A methionine on one helix of the target, bis(5'-nucleosyl)-tetraphosphatase [asymmetrical], lay at the heart of the site, in a nonpolar patch bordered by acidic side chains. The binder was a 69-residue minibinder.

Target sequence: MGLVKAAGLILFRRPCTSSIVEFLLLQASYGEHHWSPPKGHVDPGEDDLTTALRETHEESGFDKESFTVLKDFKIQLNYQVKNKPKLVTYWLAELKDPKNKVTLSDEHQDFVWLPIAEAMQRSGYDDMQDALKKAHEYITRQS

Starting binder sequence: DSPEERRIYAARAREIEPRLAILREMRKRAKGDPGMALRLDQAIFPLVLVYLRLKRRANGGNRNANRPD

The two are predicted to dock like this:
Amino acid sequence: MGLVKAAGLILFRRPCTSSIVEFLLLQASYGEHHWSPPKGHVDPGEDDLTTALRETHEESGFDKESFTVLKDFKIQLNYQVKNKPKLVTYWLAELKDPKNKVTLSDEHQDFVWLPIAEAMQRSGYDDMQDALKKAHEYITRQS
Amino acid sequence: DSPEERRIYAARAREIEPRLAILREMRKRAKGDPGMALRLDQAIFPLVLVYLRLKRRANGGNRNANRPD
């Protein structure tokens, strides 16, 4: 026992004035103030998708009616936190109204919507960069 | 990759940084010009991919160990 599980959404939007999609990143209000998509720990008895939706609502203000989950895309990241393995599961989702405003919780101090190159570099970690790149490829292939 | 090869990758990544900075400054100034913004984004993306690949190789591949969250 030692595996920590979390789930979140790679949330993107299609701005009305551009064909370039943008990804939501939230800046932690603690530590090194890293940037990541909305995510949080899986509660006892809660499945990963339910966690992803709940944590996205808590951290961005977007409820499940605000976006469309692209069910065929799911990616998992495996890494260490304090020498314990952590598994994070991300689904991909599109914000229905690109003008809908983010409402942050106390856990985050800022947010940004970024095109793929900037989102990859801002996220910083190799696995998250690869996940964002794969999400972008999936989105463009669908279009 | 050997330590010497990793130093070469780091040096090549550093050579890209000023080119990215110029393109990003131009991108900021293209606010309100969607055609120029798109052309700049199309130039920036592949350069960022090369840059990130070089940074990854310079670091020995995996930056995920013992991260804070």

The binder's second helix covered that methionine, Met120, along with the target's Ile116 and Ala117, while its C-terminal loop reached toward the target's Tyr79 and Tyr125. All structures and effects on binding were computational predictions, not measurements.

## Trial 1: R67E

Binder Arg67, in the terminal loop, rested against the target's Tyr79 and Tyr125, paired backbones with Gln80 and formed a salt bridge with Asp127. The predicted effect of R67E was strongly negative. The binder could no longer be placed reliably, probably because a favorable charge pair had become a repulsive one.

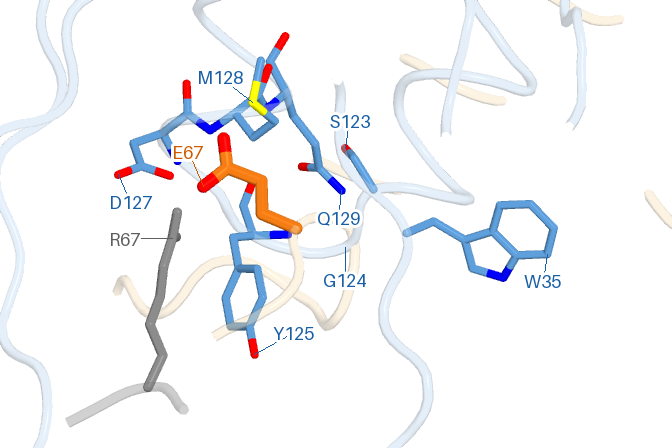
R67E is laid onto the earlier design's pose, with the old side chain gray, the new one orange and target residues, including Tyr125 and Asp127, blue. In every panel, a dashed line is a polar contact in that particular model; the description keeps to bonds found in a majority of the models.

## Trial 2: R67W

R67W put a large aromatic ring in place of the same arginine beside the two target tyrosines. This had a strongly negative predicted effect and left the binding mode uncertain. Tryptophan can stack with tyrosines, but presumably could not make up for the lost charge.

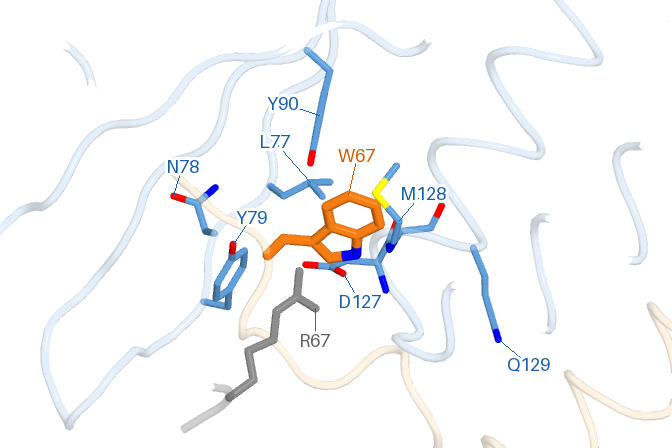
R67W is overlaid on the earlier pose, near target Tyr79, Tyr90 and Asp127.

## Trial 3: Y51T

Y51T replaced a tyrosine on the binder's second helix that only grazed target Gln121. The predicted effect was strongly negative, and no dependable complex emerged. So slight a contact does not explain this; threonine may have suited the binder's own helix poorly.

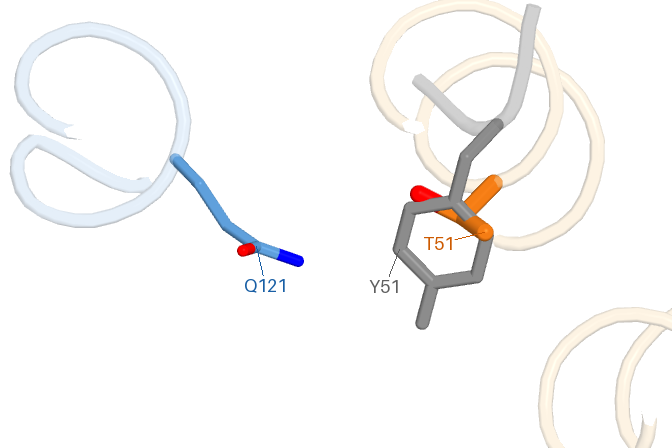
Y51T is shown beside target Gln121.

## Trial 4: R67V

With R67V, a short, branched hydrocarbon replaced the arginine that reached target Asp127. The result was a large negative predicted effect, with no well-defined placement. Valine likely lacked both the reach and the charge for this spot.

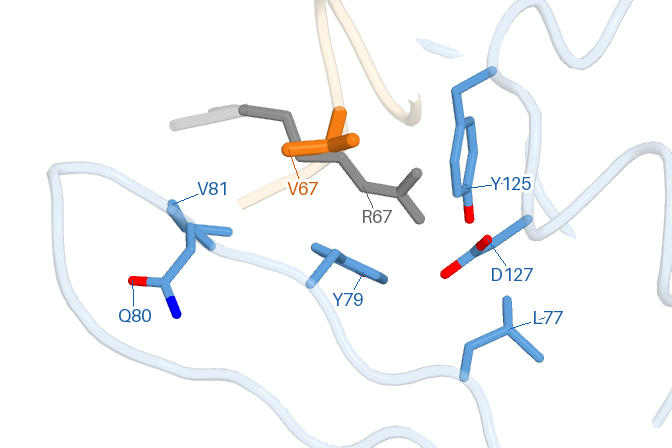
R67V is shown with target Tyr79, Gln80, Tyr125 and Asp127.

## Trial 5: G61Y

Binder Gly61, a loop residue in marginal contact with target Asp126, became tyrosine in G61Y. The predicted effect was negative. The new ring found no lasting partner on the target, and the loop may have lost useful flexibility.

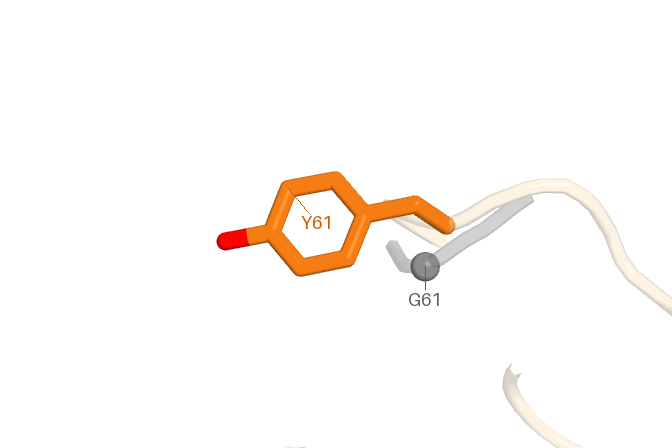
G61Y is shown with no target residue close enough to draw.

## Trial 6: L49R

L49R changed a second-helix leucine that lay against the target's Met120 and Lys133. Its predicted effect was strongly negative, and the binder had no convincing position. A positive charge was probably unwelcome on a nonpolar patch next to a lysine.

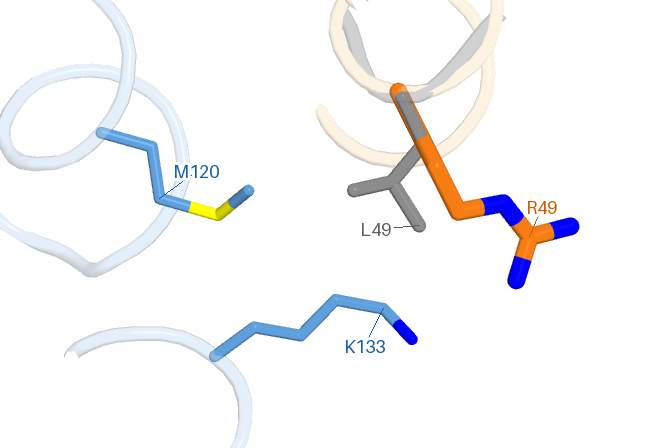
L49R is overlaid on the earlier pose, with target Met120 and Lys133.

## Trial 7: R67T

R67T brought a small polar side chain to where arginine had met target Tyr79, Tyr125 and Asp127. The predicted effect was negative and large, and the complex was too uncertain for its contacts to be read. A short hydroxyl side chain was apparently no substitute for the salt bridge.

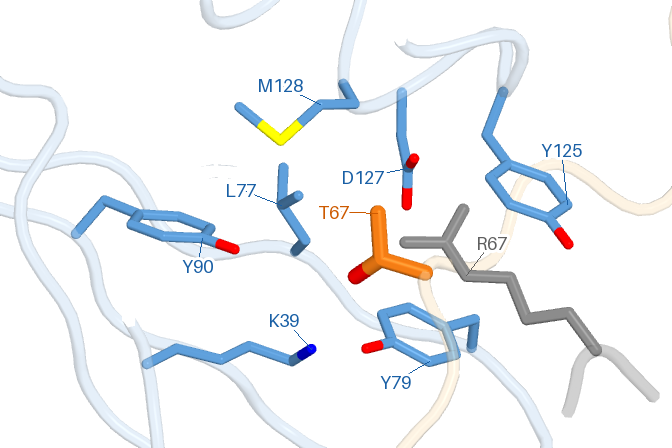
R67T is overlaid on the earlier pose, near target Tyr79, Tyr125 and Asp127.

## Trial 8: R24E

On the binder's first helix, Arg24 formed a salt bridge with target Glu118 and a hydrogen bond with Gln121. Reversing its charge with R24E had a strongly negative predicted effect. No reliable arrangement was found, plausibly because two carboxylates would face each other. The starting design remained the current lead.

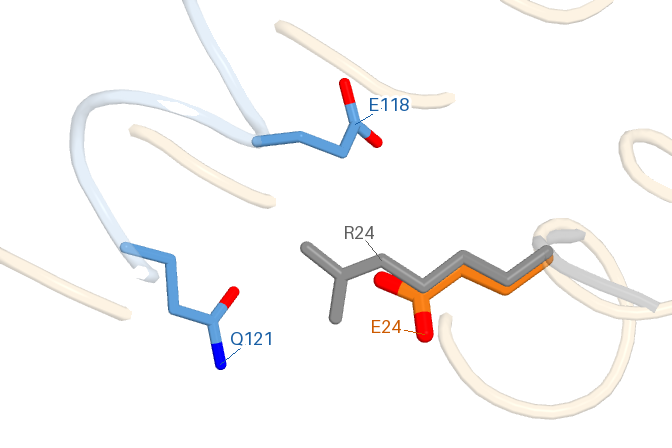
R24E is overlaid on the earlier pose, with target Glu118 and Gln121.

## Trial 9: R63N

R63N shortened a binder loop arginine that only brushed target Asp126. The predicted effect was strongly positive, and this variant became the current lead.

Asn63 hydrogen-bonded to the backbone of the target's Gly124 and Asp126, lay against Tyr125 and also bonded to Asp126 through its own backbone. Nearby, binder Asn64 gained hydrogen bonds to the backbone of target Asp126 and Asp127, and binder Pro68 settled against Tyr125. A short amide can both donate and accept hydrogen bonds close to the main chain, which likely let the two loops fit together.

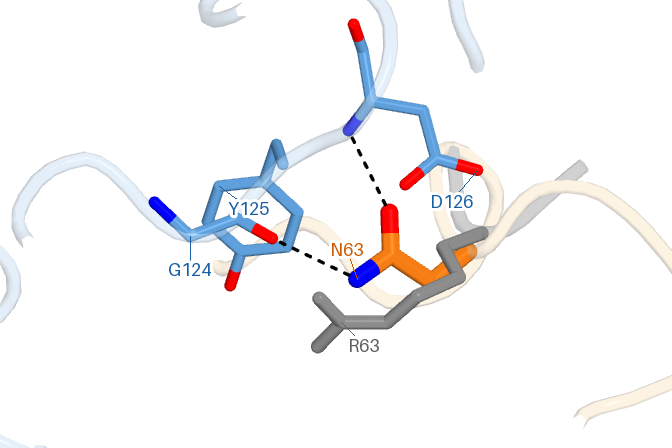
R63N is shown with target Gly124, Tyr125 and Asp126.

## Trial 10: F45M

In the current lead, Phe45 on the second helix covered the target's Ile116, Ala117 and His136. Exchanging its ring for a flexible chain, F45M, gave a negative predicted effect.

Met45 kept Ile116 and Ala117 and reached target Met120, but left His136. Binder Leu49 lost its own contact with Met120, Arg24 its salt bridge to Glu118, and Arg56 its hydrogen bond to the Asp126 backbone. A rigid, flat ring may have seated the helix better.

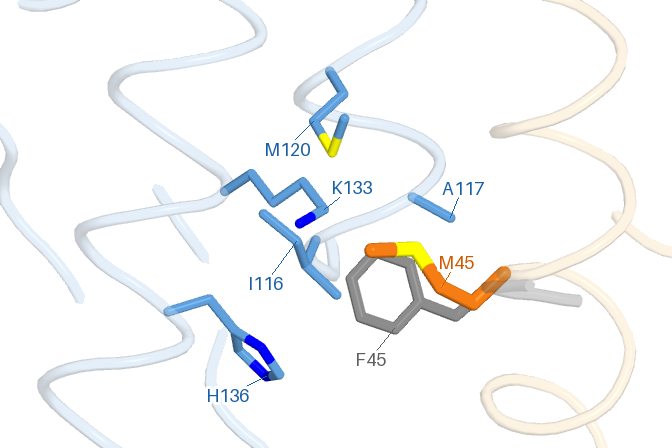
F45M is shown with target Ile116, Ala117, Met120 and His136.

## Trial 11: R67P

R67P introduced proline where the current lead's arginine still touched target Tyr79, Tyr125 and Asp127. A strongly negative predicted effect followed, with no trustworthy placement. Besides removing the charge, proline restricts the backbone, which may have distorted the loop.

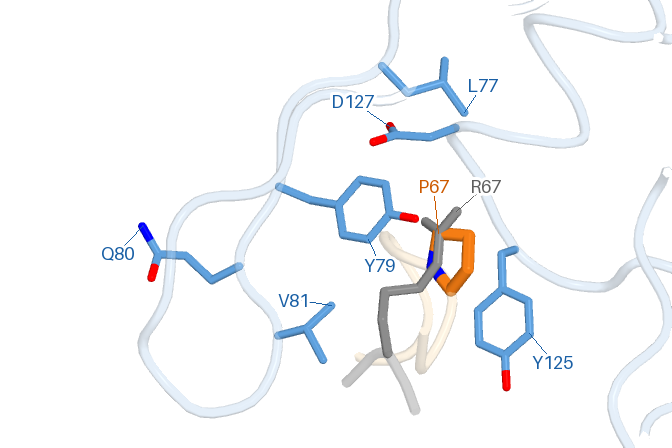
R67P is shown with target Tyr79, Gln80, Tyr125 and Asp127.

## Trial 12: D69L

The binder's terminal Asp69 hydrogen-bonded to the target's Tyr30 and His34, formed a salt bridge with Lys39 and bonded to Tyr79 through its backbone. For D69L, the predicted effect was strongly negative.

Leu69 leaned on target Val81 and made backbone hydrogen bonds to Lys39 and Lys86, while binder Asn64 lost its bond to the Asp127 backbone. This polar, basic corner seemed to call for a carboxylate side chain.

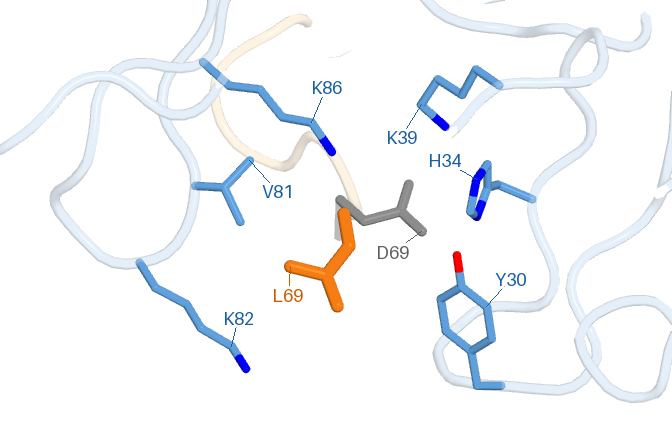
D69L is shown with target Tyr30, His34, Lys39, Val81 and Lys86.

## Trial 13: F45Y

F45Y added a hydroxyl to the binder ring that lay on target Ile116, Ala117 and His136. The predicted effect was positive, so the edit joined R63N in the current lead.

Tyr45 touched the same residues, so the contacts do not account for the gain. It may have preserved the aromatic fit that methionine lacked while offering a more polar tip at the edge of the patch.

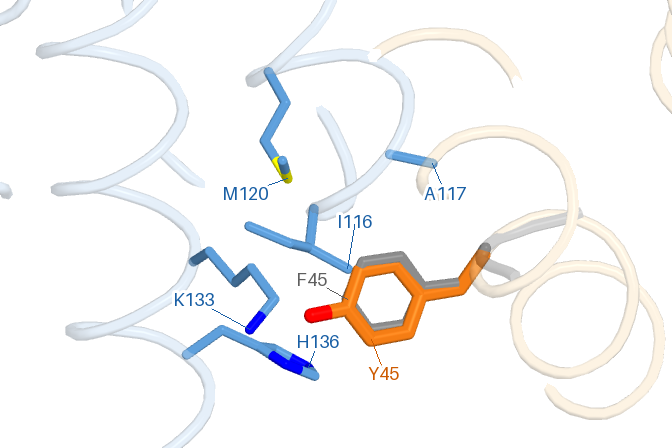
F45Y is shown with target Ile116, Ala117 and His136.

## Trial 14: D41S

D41S trimmed a second-helix aspartate that rested on target Pro115. The predicted effect was essentially neutral, and the edit was not kept.

Ser41 touched target Ile20 instead, while binder Leu38 lost that contact. Binder Arg27 gained a salt bridge to Glu118, Val48 met Gln121, and Asp69 traded a salt bridge with Lys86 for a hydrogen bond to His34. These shifts may have roughly cancelled.

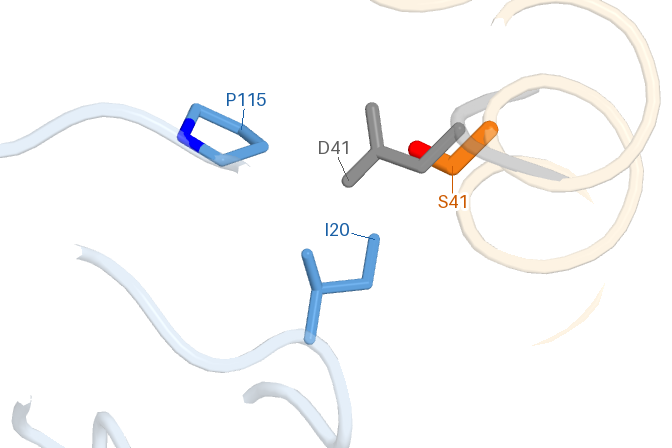
D41S is shown with target Ile20 and Pro115.

## Trial 15: N59R

Binder Asn59, late in the second helix, had no consistent contact with the target. Changing it to arginine, N59R, had a positive predicted effect, and the current lead now carried this edit with R63N and F45Y.

Arg59 formed a salt bridge with target Asp126, already a partner of binder Arg56. Farther away, binder Asp69 exchanged target Lys86 for His34. The long, positive side chain probably helped by reaching an acid that asparagine could not.

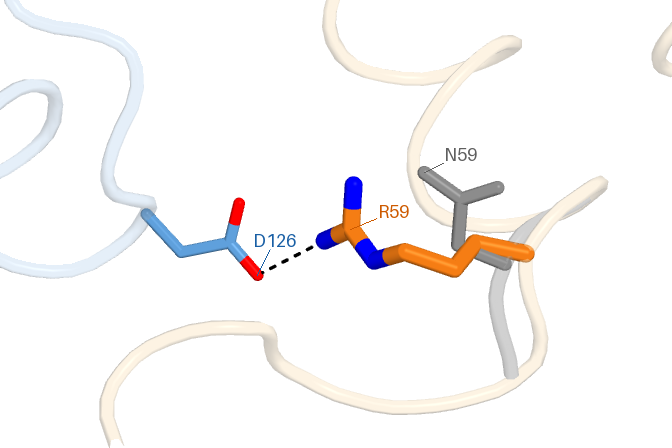
N59R is shown with target Asp126.

## Trial 16: R67Y

R67Y placed a tyrosine where arginine lay against target Tyr79 and Tyr125 and paired with Asp127. The predicted effect was negative.

Tyr67 kept contact with both rings and hydrogen-bonded to the side chain and backbone of Asp127. Binder Asn66 and Pro68 gained contacts, but Asn62 lost target Asp126, and Asn63 lost Gly124 and Tyr125. The new bonds apparently did not repay the missing salt bridge and the rearranged loop.

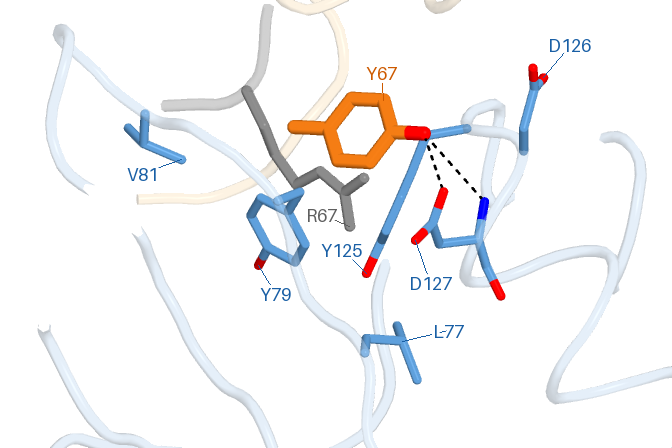
R67Y is shown with target Tyr79, Tyr125, Asp126 and Asp127.

## Trial 17: R67N

In R67N, a small neutral amide replaced the arginine paired with target Asp127. The edit had a negative predicted effect.

Asn67 still touched target Tyr79 and Tyr125, and binder Asn64, Pro68 and Asp69 picked up contacts, but the salt bridge was gone. Every replacement tried here lacked the positive charge, making that the likeliest common cause. Tyrosine and asparagine were tested on a later lead, so their milder losses need not mean they were better substitutes than the others.

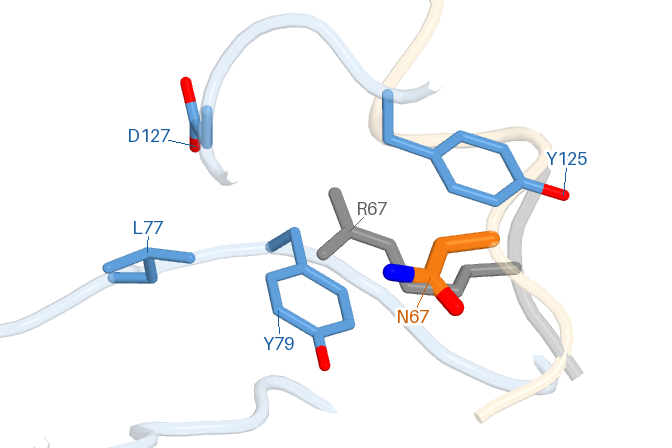
R67N is shown with target Leu77, Tyr79, Tyr125 and Asp127.

## Trial 18: A65N

A65N enlarged a binder loop alanine that lightly touched target Gln80. The predicted effect was about neutral, and the current lead stood. Asn65 lay against Gln80 and hydrogen-bonded to its backbone, a bond perhaps worth little more than the ones to water it replaced.

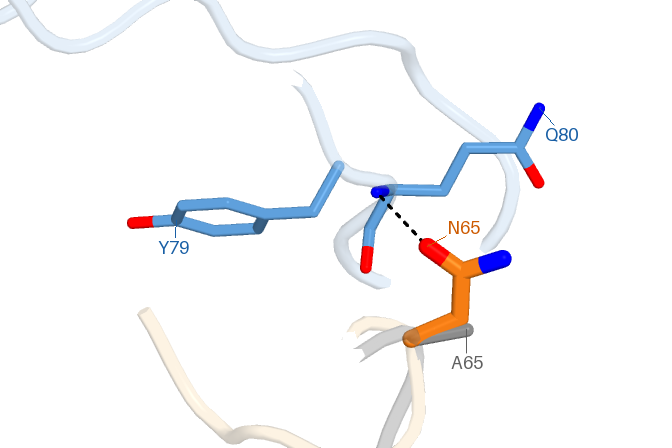
A65N is shown with target Tyr79 and Gln80.

## The best design

The best design overall carried F45Y, N59R and R63N, whose combined predicted effect relative to the start was strongly positive.

Final binder sequence: DSPEERRIYAARAREIEPRLAILREMRKRAKGDPGMALRLDQAIYPLVLVYLRLKRRARGGNNNANRPD

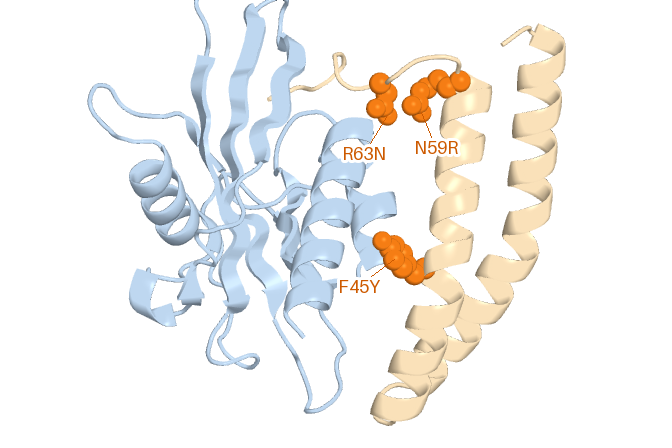
The whole final complex is shown with the target pale blue, the binder pale orange and the side chains that differ from the start as orange spheres.

## What this target wants

The predictions favored a nonpolar helix face over the target's Ile116, Ala117 and Met120. On the binder, that meant an aromatic ring at position 45, with tyrosine the best tried, and leucine at 49, supported by the unvaried Val48 and Leu52. Around this core they favored arginines facing target acids: binder position 24 to Glu118, 59 to Asp126 alongside the unvaried Arg56, and 67 to Asp127. In the binder's loop, they favored asparagine at 63 to bond with the target backbone, and aspartate at 69 for the target's Tyr30, His34 and Lys39.

The predictions argued against replacing Arg67, reversing the charge at 24, or placing a positive charge at 49 or a nonpolar side chain at 69. Binder Tyr51 and Gly61 were worth keeping despite their slight contacts, whereas the edits tried at 41 and 65 made little difference.